Researcher: The target is the ESX-1 secretion-associated protein EspA/EspE-like domain-containing protein from Mycolicibacterium.

Target sequence: MGALDAFYTTWSQARTTFGEGAPTTGDSFDGSARLREMQSTMESAAPDDRWQGTAAQAYAAKNAEHAAVYGKLADLDQRMAAEVSRAAGVVNAGRQNLEQIQSWVTSMDASIPPGQSAETMRMILARRGLGQVSDTVQWSTEEMGAIGGRVDDIRREYDEVAGETKSCGLEGESSAGH

Starting minibinder: HKSKEEIEELLEEFVESLGNPEESEEVFKALAEMADPKELLKVLEFFYKIGVMDKEQFEALKKILEA

In silico complex, binder last:
Amino acid sequence: MGALDAFYTTWSQARTTFGEGAPTTGDSFDGSARLREMQSTMESAAPDDRWQGTAAQAYAAKNAEHAAVYGKLADLDQRMAAEVSRAAGVVNAGRQNLEQIQSWVTSMDASIPPGQSAETMRMILARRGLGQVSDTVQWSTEEMGAIGGRVDDIRREYDEVAGETKSCGLEGESSAGH
Amino acid sequence: HKSKEEIEELLEEFVESLGNPEESEEVFKALAEMADPKELLKVLEFFYKIGVMDKEQFEALKKILEA
């Protein structure tokens, strides 16, 4: 069992935490364009000069409430999509950094001069590589924690809007399913 | 073997002492009594290469081998 076996084992365990395949992008969560179209449609359906009076004012107020809900949902979808994309960026950066660390360790191992101290130099290289892996994992954990906090904030805002849709009589699914 | 293990222990101690110039110099002098100066130079060059020590420290310890 070589001096670098612990490094490669730990590296592999860390690499596994970043998963495989392209991470999900925020685009799949972003329904804001459709929601803004619905907002615009509601605003265009508002009474104009040809329809006035108390009934038109009541209709215009309800129309504005519905348009505002679509606008709020569009803004929330866009913010959620940004956080999902930020998470994908953290995953990709972590994968790249881990690959660079492994490549560097392998290259330095190949450059170790022969001699009685070779295994000790290999042990010190392994320790330095493990430190870099640990730094990468710590960084990604901190970034994901911050993303999670913002996602929780966004979820609370969706709940507030859901309360508004119940109040104003809007029902149904949002386009994003948040 | 046993001498190799002692050298390995001192090398680890040396790395751990690199933040303290007096301590690292003291440990390195002990290494110099036990190991071939040519082997220690290879170790210094590698530690510098992988970023375990900076150039200033590398040059200072290299002079110990030349004494």

Modeller: All structures and effects on binding here are computed, and none has been checked by experiment.

Researcher: What does changing the binder's Ile7 to Leu do?

Modeller: Predicted affinity is essentially unchanged. Ile7, in the first helix, has no stable target contact. Leucine reaches the target's Gln116, but that appears insufficient, so the starting design remains the baseline.

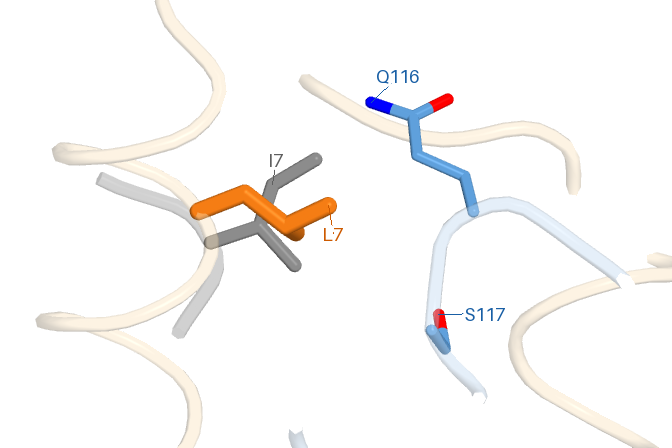
Binder Ile7 to Leu near target Gln116 and Ser117, with the old side chain gray, the new one orange and target residues blue. The close-ups each come from a single predicted structure, whose polar contacts are dashed; only those that persist from model to model count as bonds in the text.

Researcher: How about Glu16 to Ile, Val43 to Thr and Phe47 to Trp?

Modeller: Predicted affinity falls sharply. In the baseline, Glu16 forms a salt bridge with target Arg127, while Val43 and Phe47, in the third helix, rest against target Met121 and Ile124. The variant cannot be placed reliably. Lost charge, added polarity or extra bulk could each be responsible.

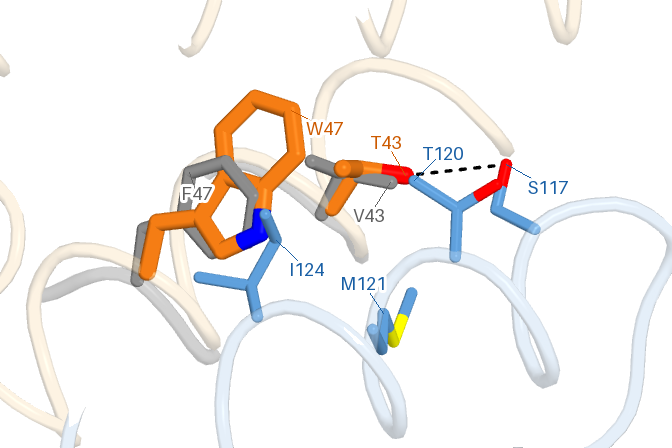
Binder Phe47 to Trp and Val43 to Thr, with target Ser117, Thr120, Met121 and Ile124.

Researcher: And Ile7 to Leu combined with Glu8 to Ser and Glu33 to Lys?

Modeller: Predicted affinity rises, making this the baseline. Glu8 only grazes target Thr120, whereas serine hydrogen-bonds to it. Leu7 brushes target Gln116 and Ser117, position 33 stays off the interface, and binder Leu11 and Phe46 gain contacts. Leu7 alone is neutral, so the hydrogen bond is a plausible contributor, though not isolated.

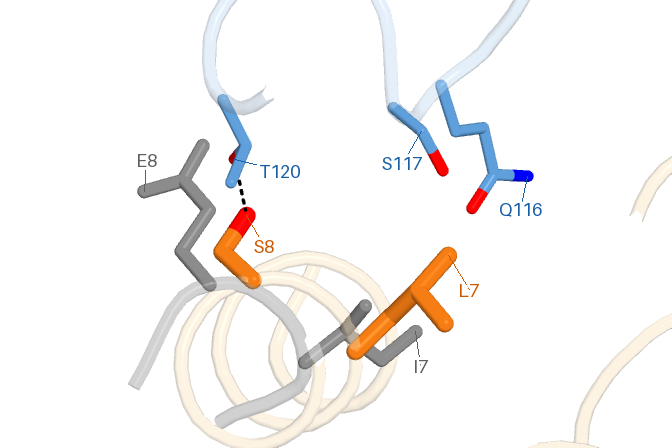
Binder Glu8 to Ser and Ile7 to Leu, with target Gln116, Ser117 and Thr120.

Researcher: What follows from Leu11 to Arg, Val15 to Ile and Ile50 to Met?

Modeller: Predicted affinity is much lower, and no dependable complex emerges. Baseline Leu11 lies against target Ser117 and Thr120, Val15 against Ile124, and Ile50 against Trp104, Met108 and Leu125. Adding charge and reshaping these nonpolar side chains may spoil the fit.

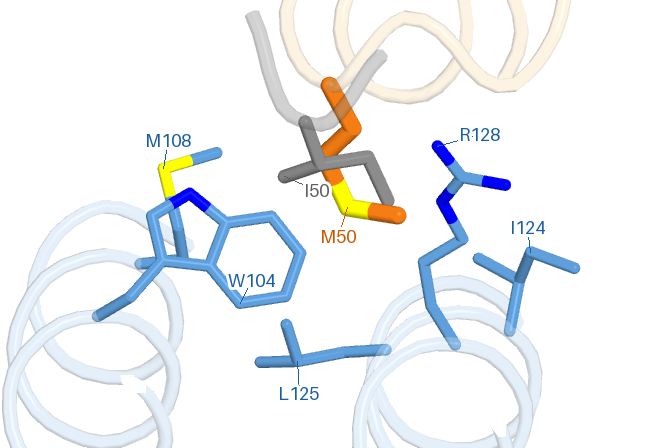
Binder Ile50 to Met, with target Trp104, Met108, Ile124, Leu125 and Arg128.

Researcher: What about His1 to Ser, Glu16 to Asp and Lys38 to Glu?

Modeller: Together they are predicted to strengthen binding, and they become the baseline. Glu16 no longer holds its starting salt bridge by this point, and the shorter aspartate restores the pairing with target Arg127. Positions 1 and 38 have no steady contacts before or after. Binder Leu7 also settles against target Gln116, and Glu39 gains a hydrogen bond to target Ser117, so Asp16 cannot take sole credit.

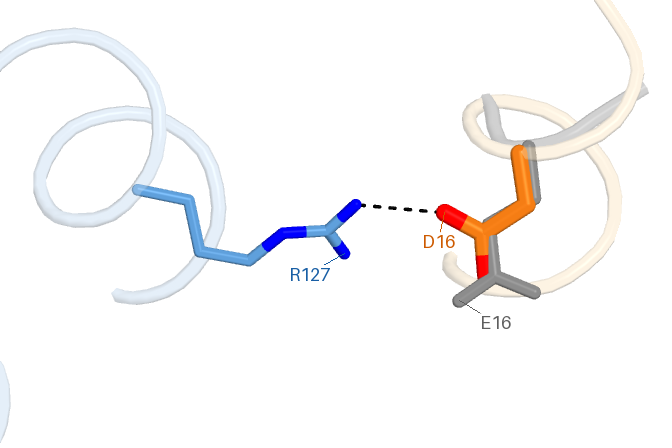
Binder Glu16 to Asp, with target Arg127.

Researcher: Suppose the substitutions are Leu11 to Phe, Glu39 to Phe and Gly51 to Phe?

Modeller: That scores far below the baseline in predicted affinity. Phe11 keeps leucine's contacts and adds target Met121, but Glu39's hydrogen bond to Ser117 disappears, as does the backbone bond from loop residue Gly51 to target Arg128. The rings at 39 and 51 merely skim the target. Binder Ser8 and Asp16 lose their polar links too, suggesting the bulk shifts the binder.

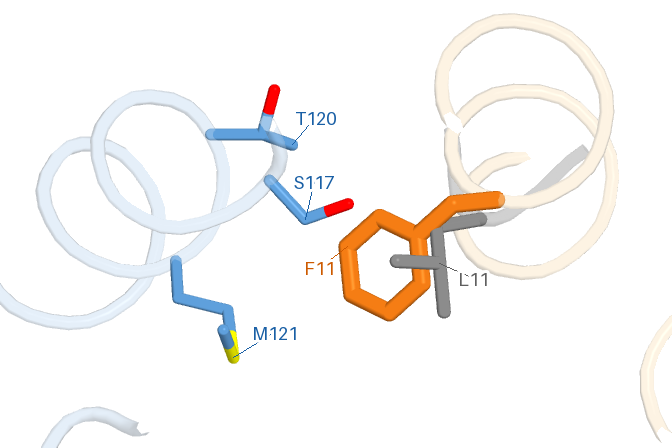
Binder Leu11 to Phe, with target Ser117, Thr120 and Met121, the old binder laid onto the new pose.

Researcher: And Phe47 to Arg alone?

Modeller: Predicted affinity decreases steeply, with no trustworthy placement. Phe47 covers the target's Met121 and Ile124, and a charged group is probably costly to bury against those hydrophobic side chains.

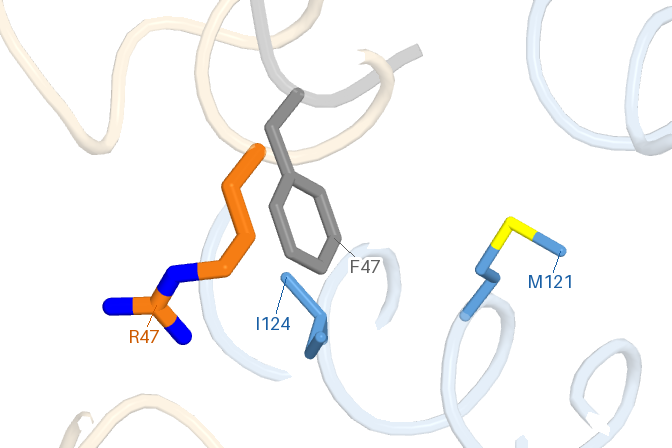
Binder Phe47 to Arg, with target Met121 and Ile124.

Researcher: What happens with Leu7 to Ile, Ser8 to Glu and Lys33 to Glu?

Modeller: Predicted affinity falls. These reversions remove position 7's contact with target Gln116 and position 8's hydrogen bond to Thr120, while position 33 still touches nothing steadily. Binder Glu39 also loses its bond to target Ser117. The baseline keeps the earlier trio.

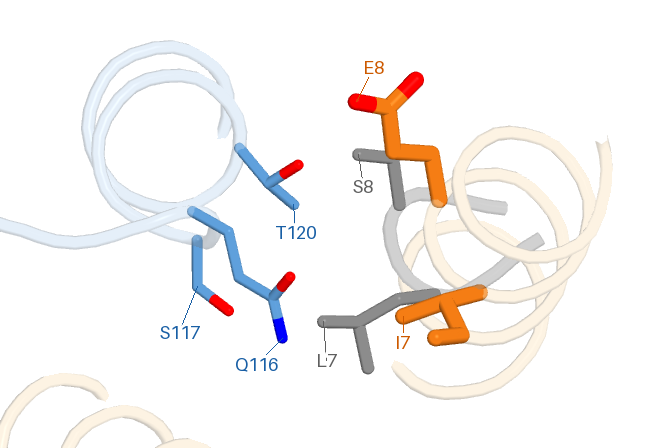
Binder Leu7 to Ile and Ser8 to Glu, with target Gln116, Ser117 and Thr120.

Researcher: How do Glu12 to Tyr, Val43 to Ile and Phe46 to Lys fare?

Modeller: They are predicted to weaken binding greatly, leaving the pose uncertain. Baseline Glu12 is peripheral, near target Thr120 and Met123, and Val43 meets Met121. Phe46 nestles among target Met108, Ile112, Met121 and Leu125. Lysine in that greasy patch is the likeliest cause, though not tested alone.

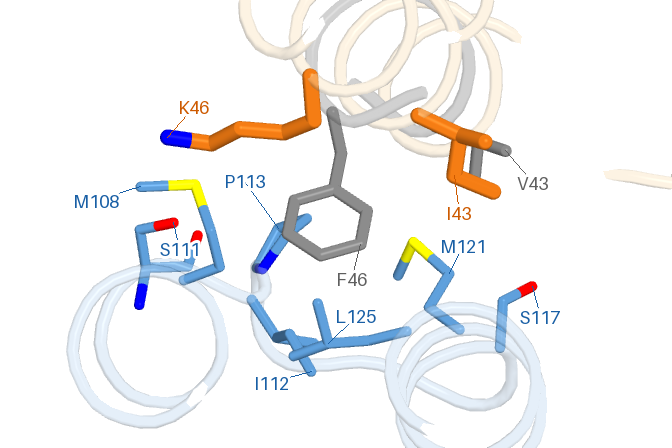
Binder Phe46 to Lys and Val43 to Ile, laid onto the earlier design's pose, with target residues including Met108, Ile112, Met121 and Leu125.

Researcher: What of Phe46 to Tyr, Phe47 to Tyr and Lys49 to Thr?

Modeller: Predicted affinity is far lower, without a credible binding mode. Both baseline phenylalanines face nonpolar surface, where hydroxyls might lack partners. Lys49 lies along target Met108 and hydrogen-bonds to Ser111, which threonine may be too short to do.

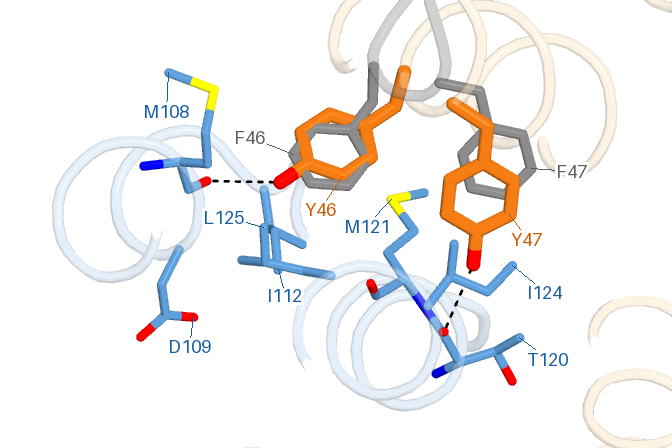
Binder Phe46 to Tyr and Phe47 to Tyr, with target residues including Met108, Ile112, Met121, Ile124 and Leu125.

Researcher: And Ile50 to Phe by itself?

Modeller: Predicted affinity falls a long way, and the binder finds no convincing position. Ile50 fits against target Trp104, Met108 and Leu125, with its backbone bonded to Arg128. Phenylalanine is also hydrophobic, so shape or size probably matters, consistent with the earlier methionine variant.

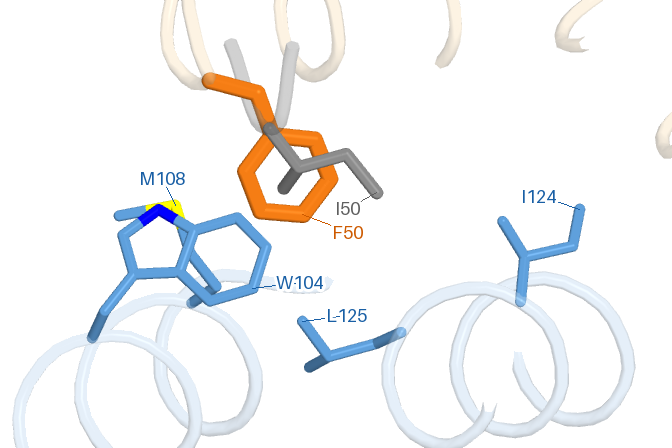
Binder Ile50 to Phe, with target Trp104, Met108, Ile124 and Leu125.

Researcher: What does Glu39 to Leu do?

Modeller: Predicted affinity decreases. Leucine only grazes target Ser117 and cannot replace glutamate's hydrogen bond, and binder Lys49 loses its bond to target Ser111. As the Phe39 variant also suggests, this third-helix position seems to need a polar partner for the target.

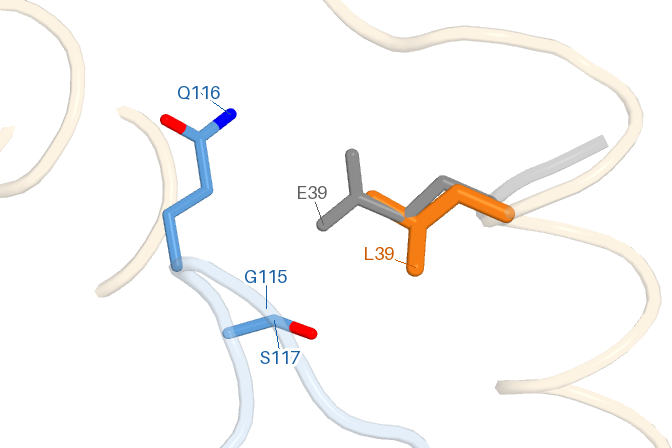
Binder Glu39 to Leu, with target Gly115, Gln116 and Ser117.

Researcher: How about Leu7 to Val, Ser8 to Glu and Asp16 to Phe?

Modeller: This scores well below the baseline in predicted affinity, by a wide margin. Valine hardly reaches target Gln116, glutamate loses the Thr120 hydrogen bond, and phenylalanine cannot form the Arg127 salt bridge. Binder Gly51 also releases target Arg128. New contacts from binder Ile50 and Val52 to target Ile124 apparently do not compensate.

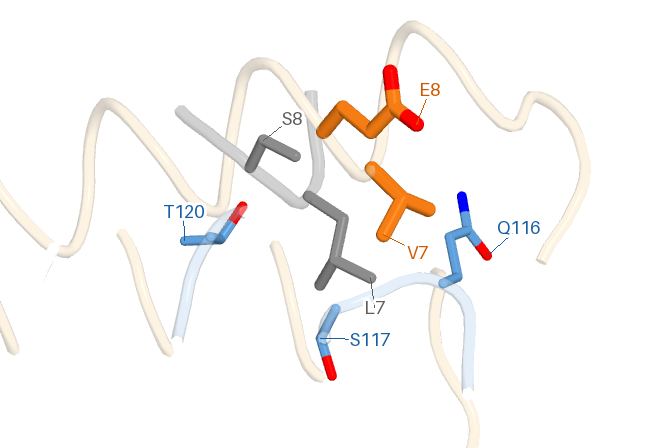
Binder Leu7 to Val and Ser8 to Glu, with target Gln116, Ser117 and Thr120.

Researcher: And Ser8 to Glu with Leu11 to Asn and Lys42 to Asn?

Modeller: Predicted affinity is lower. Asn11 takes over hydrogen bonding to target Thr120 from position 8 but gives up leucine's Ser117 contact. Asn42 only brushes target Pro113, where lysine rests firmly. Binder Val15 and Ile50 gain contacts while Lys4, Leu7 and Val43 lose theirs, apparently a poor trade.

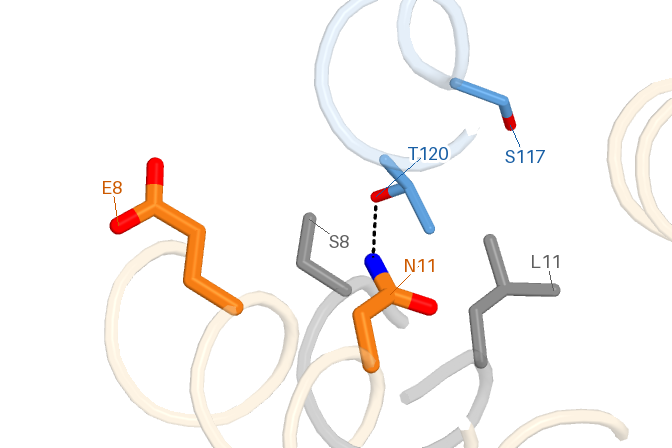
Binder Leu11 to Asn and Ser8 to Glu, with target Ser117 and Thr120.

Researcher: What about Leu31 to Ala?

Modeller: Predicted affinity increases, and this becomes the baseline. Neither residue at this second-helix position makes steady contact with the target. Binder Ile50 gains contact with target Ile124, perhaps through subtle repacking, but the contacts do not really explain the result.

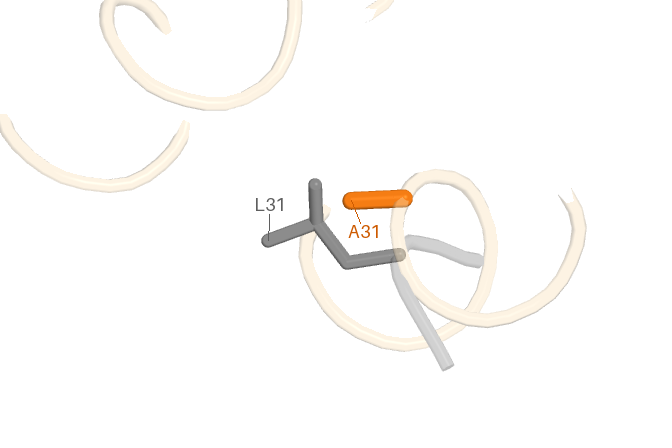
Binder Leu31 to Ala, with no target residue close enough to draw.

Researcher: And Phe46 to Met?

Modeller: It is predicted to weaken binding. Methionine keeps target Ile112 and Met121 and adds Ser111, but loses Met108 and Leu125. The flexible chain probably fills this patch less fully than the ring.

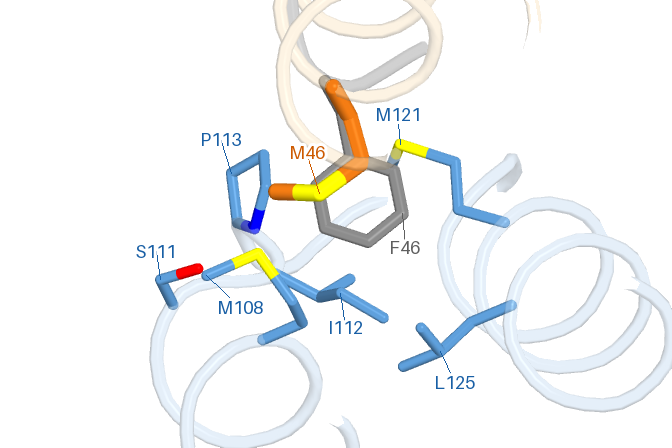
Binder Phe46 to Met, with target Met108, Ser111, Ile112, Pro113, Met121 and Leu125.

Researcher: Which design comes out best overall?

Modeller: The Leu31 to Ala variant, which also carries Ser1, Leu7, Ser8, Asp16, Lys33 and Glu38. Its predicted affinity is far higher than the starting design's, and its interface is modelled with confidence.

Final sequence: SKSKEELSELLEEFVDSLGNPEESEEVFKAAAKMADPEELLKVLEFFYKIGVMDKEQFEALKKILEA

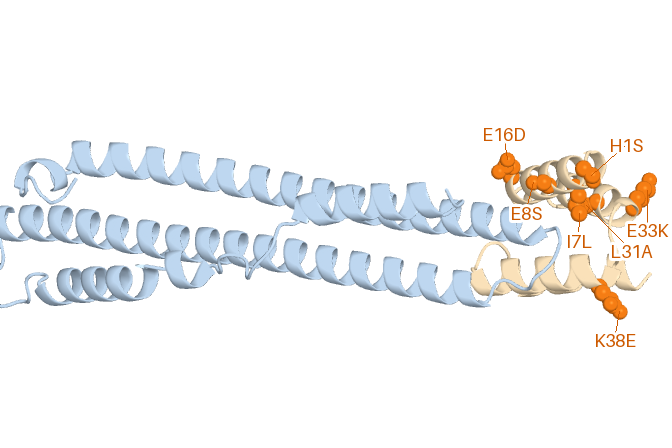
The final complex, target pale blue and binder pale orange, with side chains that differ from the start as orange spheres.

Researcher: So what does this target want from a binder?

Modeller: The predictions favor a closely fitted hydrophobic center. Binder Phe46, Phe47 and Ile50, supported by Val15 and Val43, cover target Trp104, Met108, Ile112, Met121, Ile124 and Leu125, while Leu11 rests on Thr120.

Around that, they favor polar partners: a small hydroxyl at binder position 8 for target Thr120, aspartate at 16 for Arg127, glutamate at 39 for Gln116 and Ser117, and lysine at 49 for Ser111. The backbone at binder positions 50 and 51 holds target Arg128. Several of these preferences rest only on combined substitutions.

They disfavor charge in the hydrophobic center, a ring at position 50, methionine in place of Phe46, and greasy replacements for the polar contacts at the rim.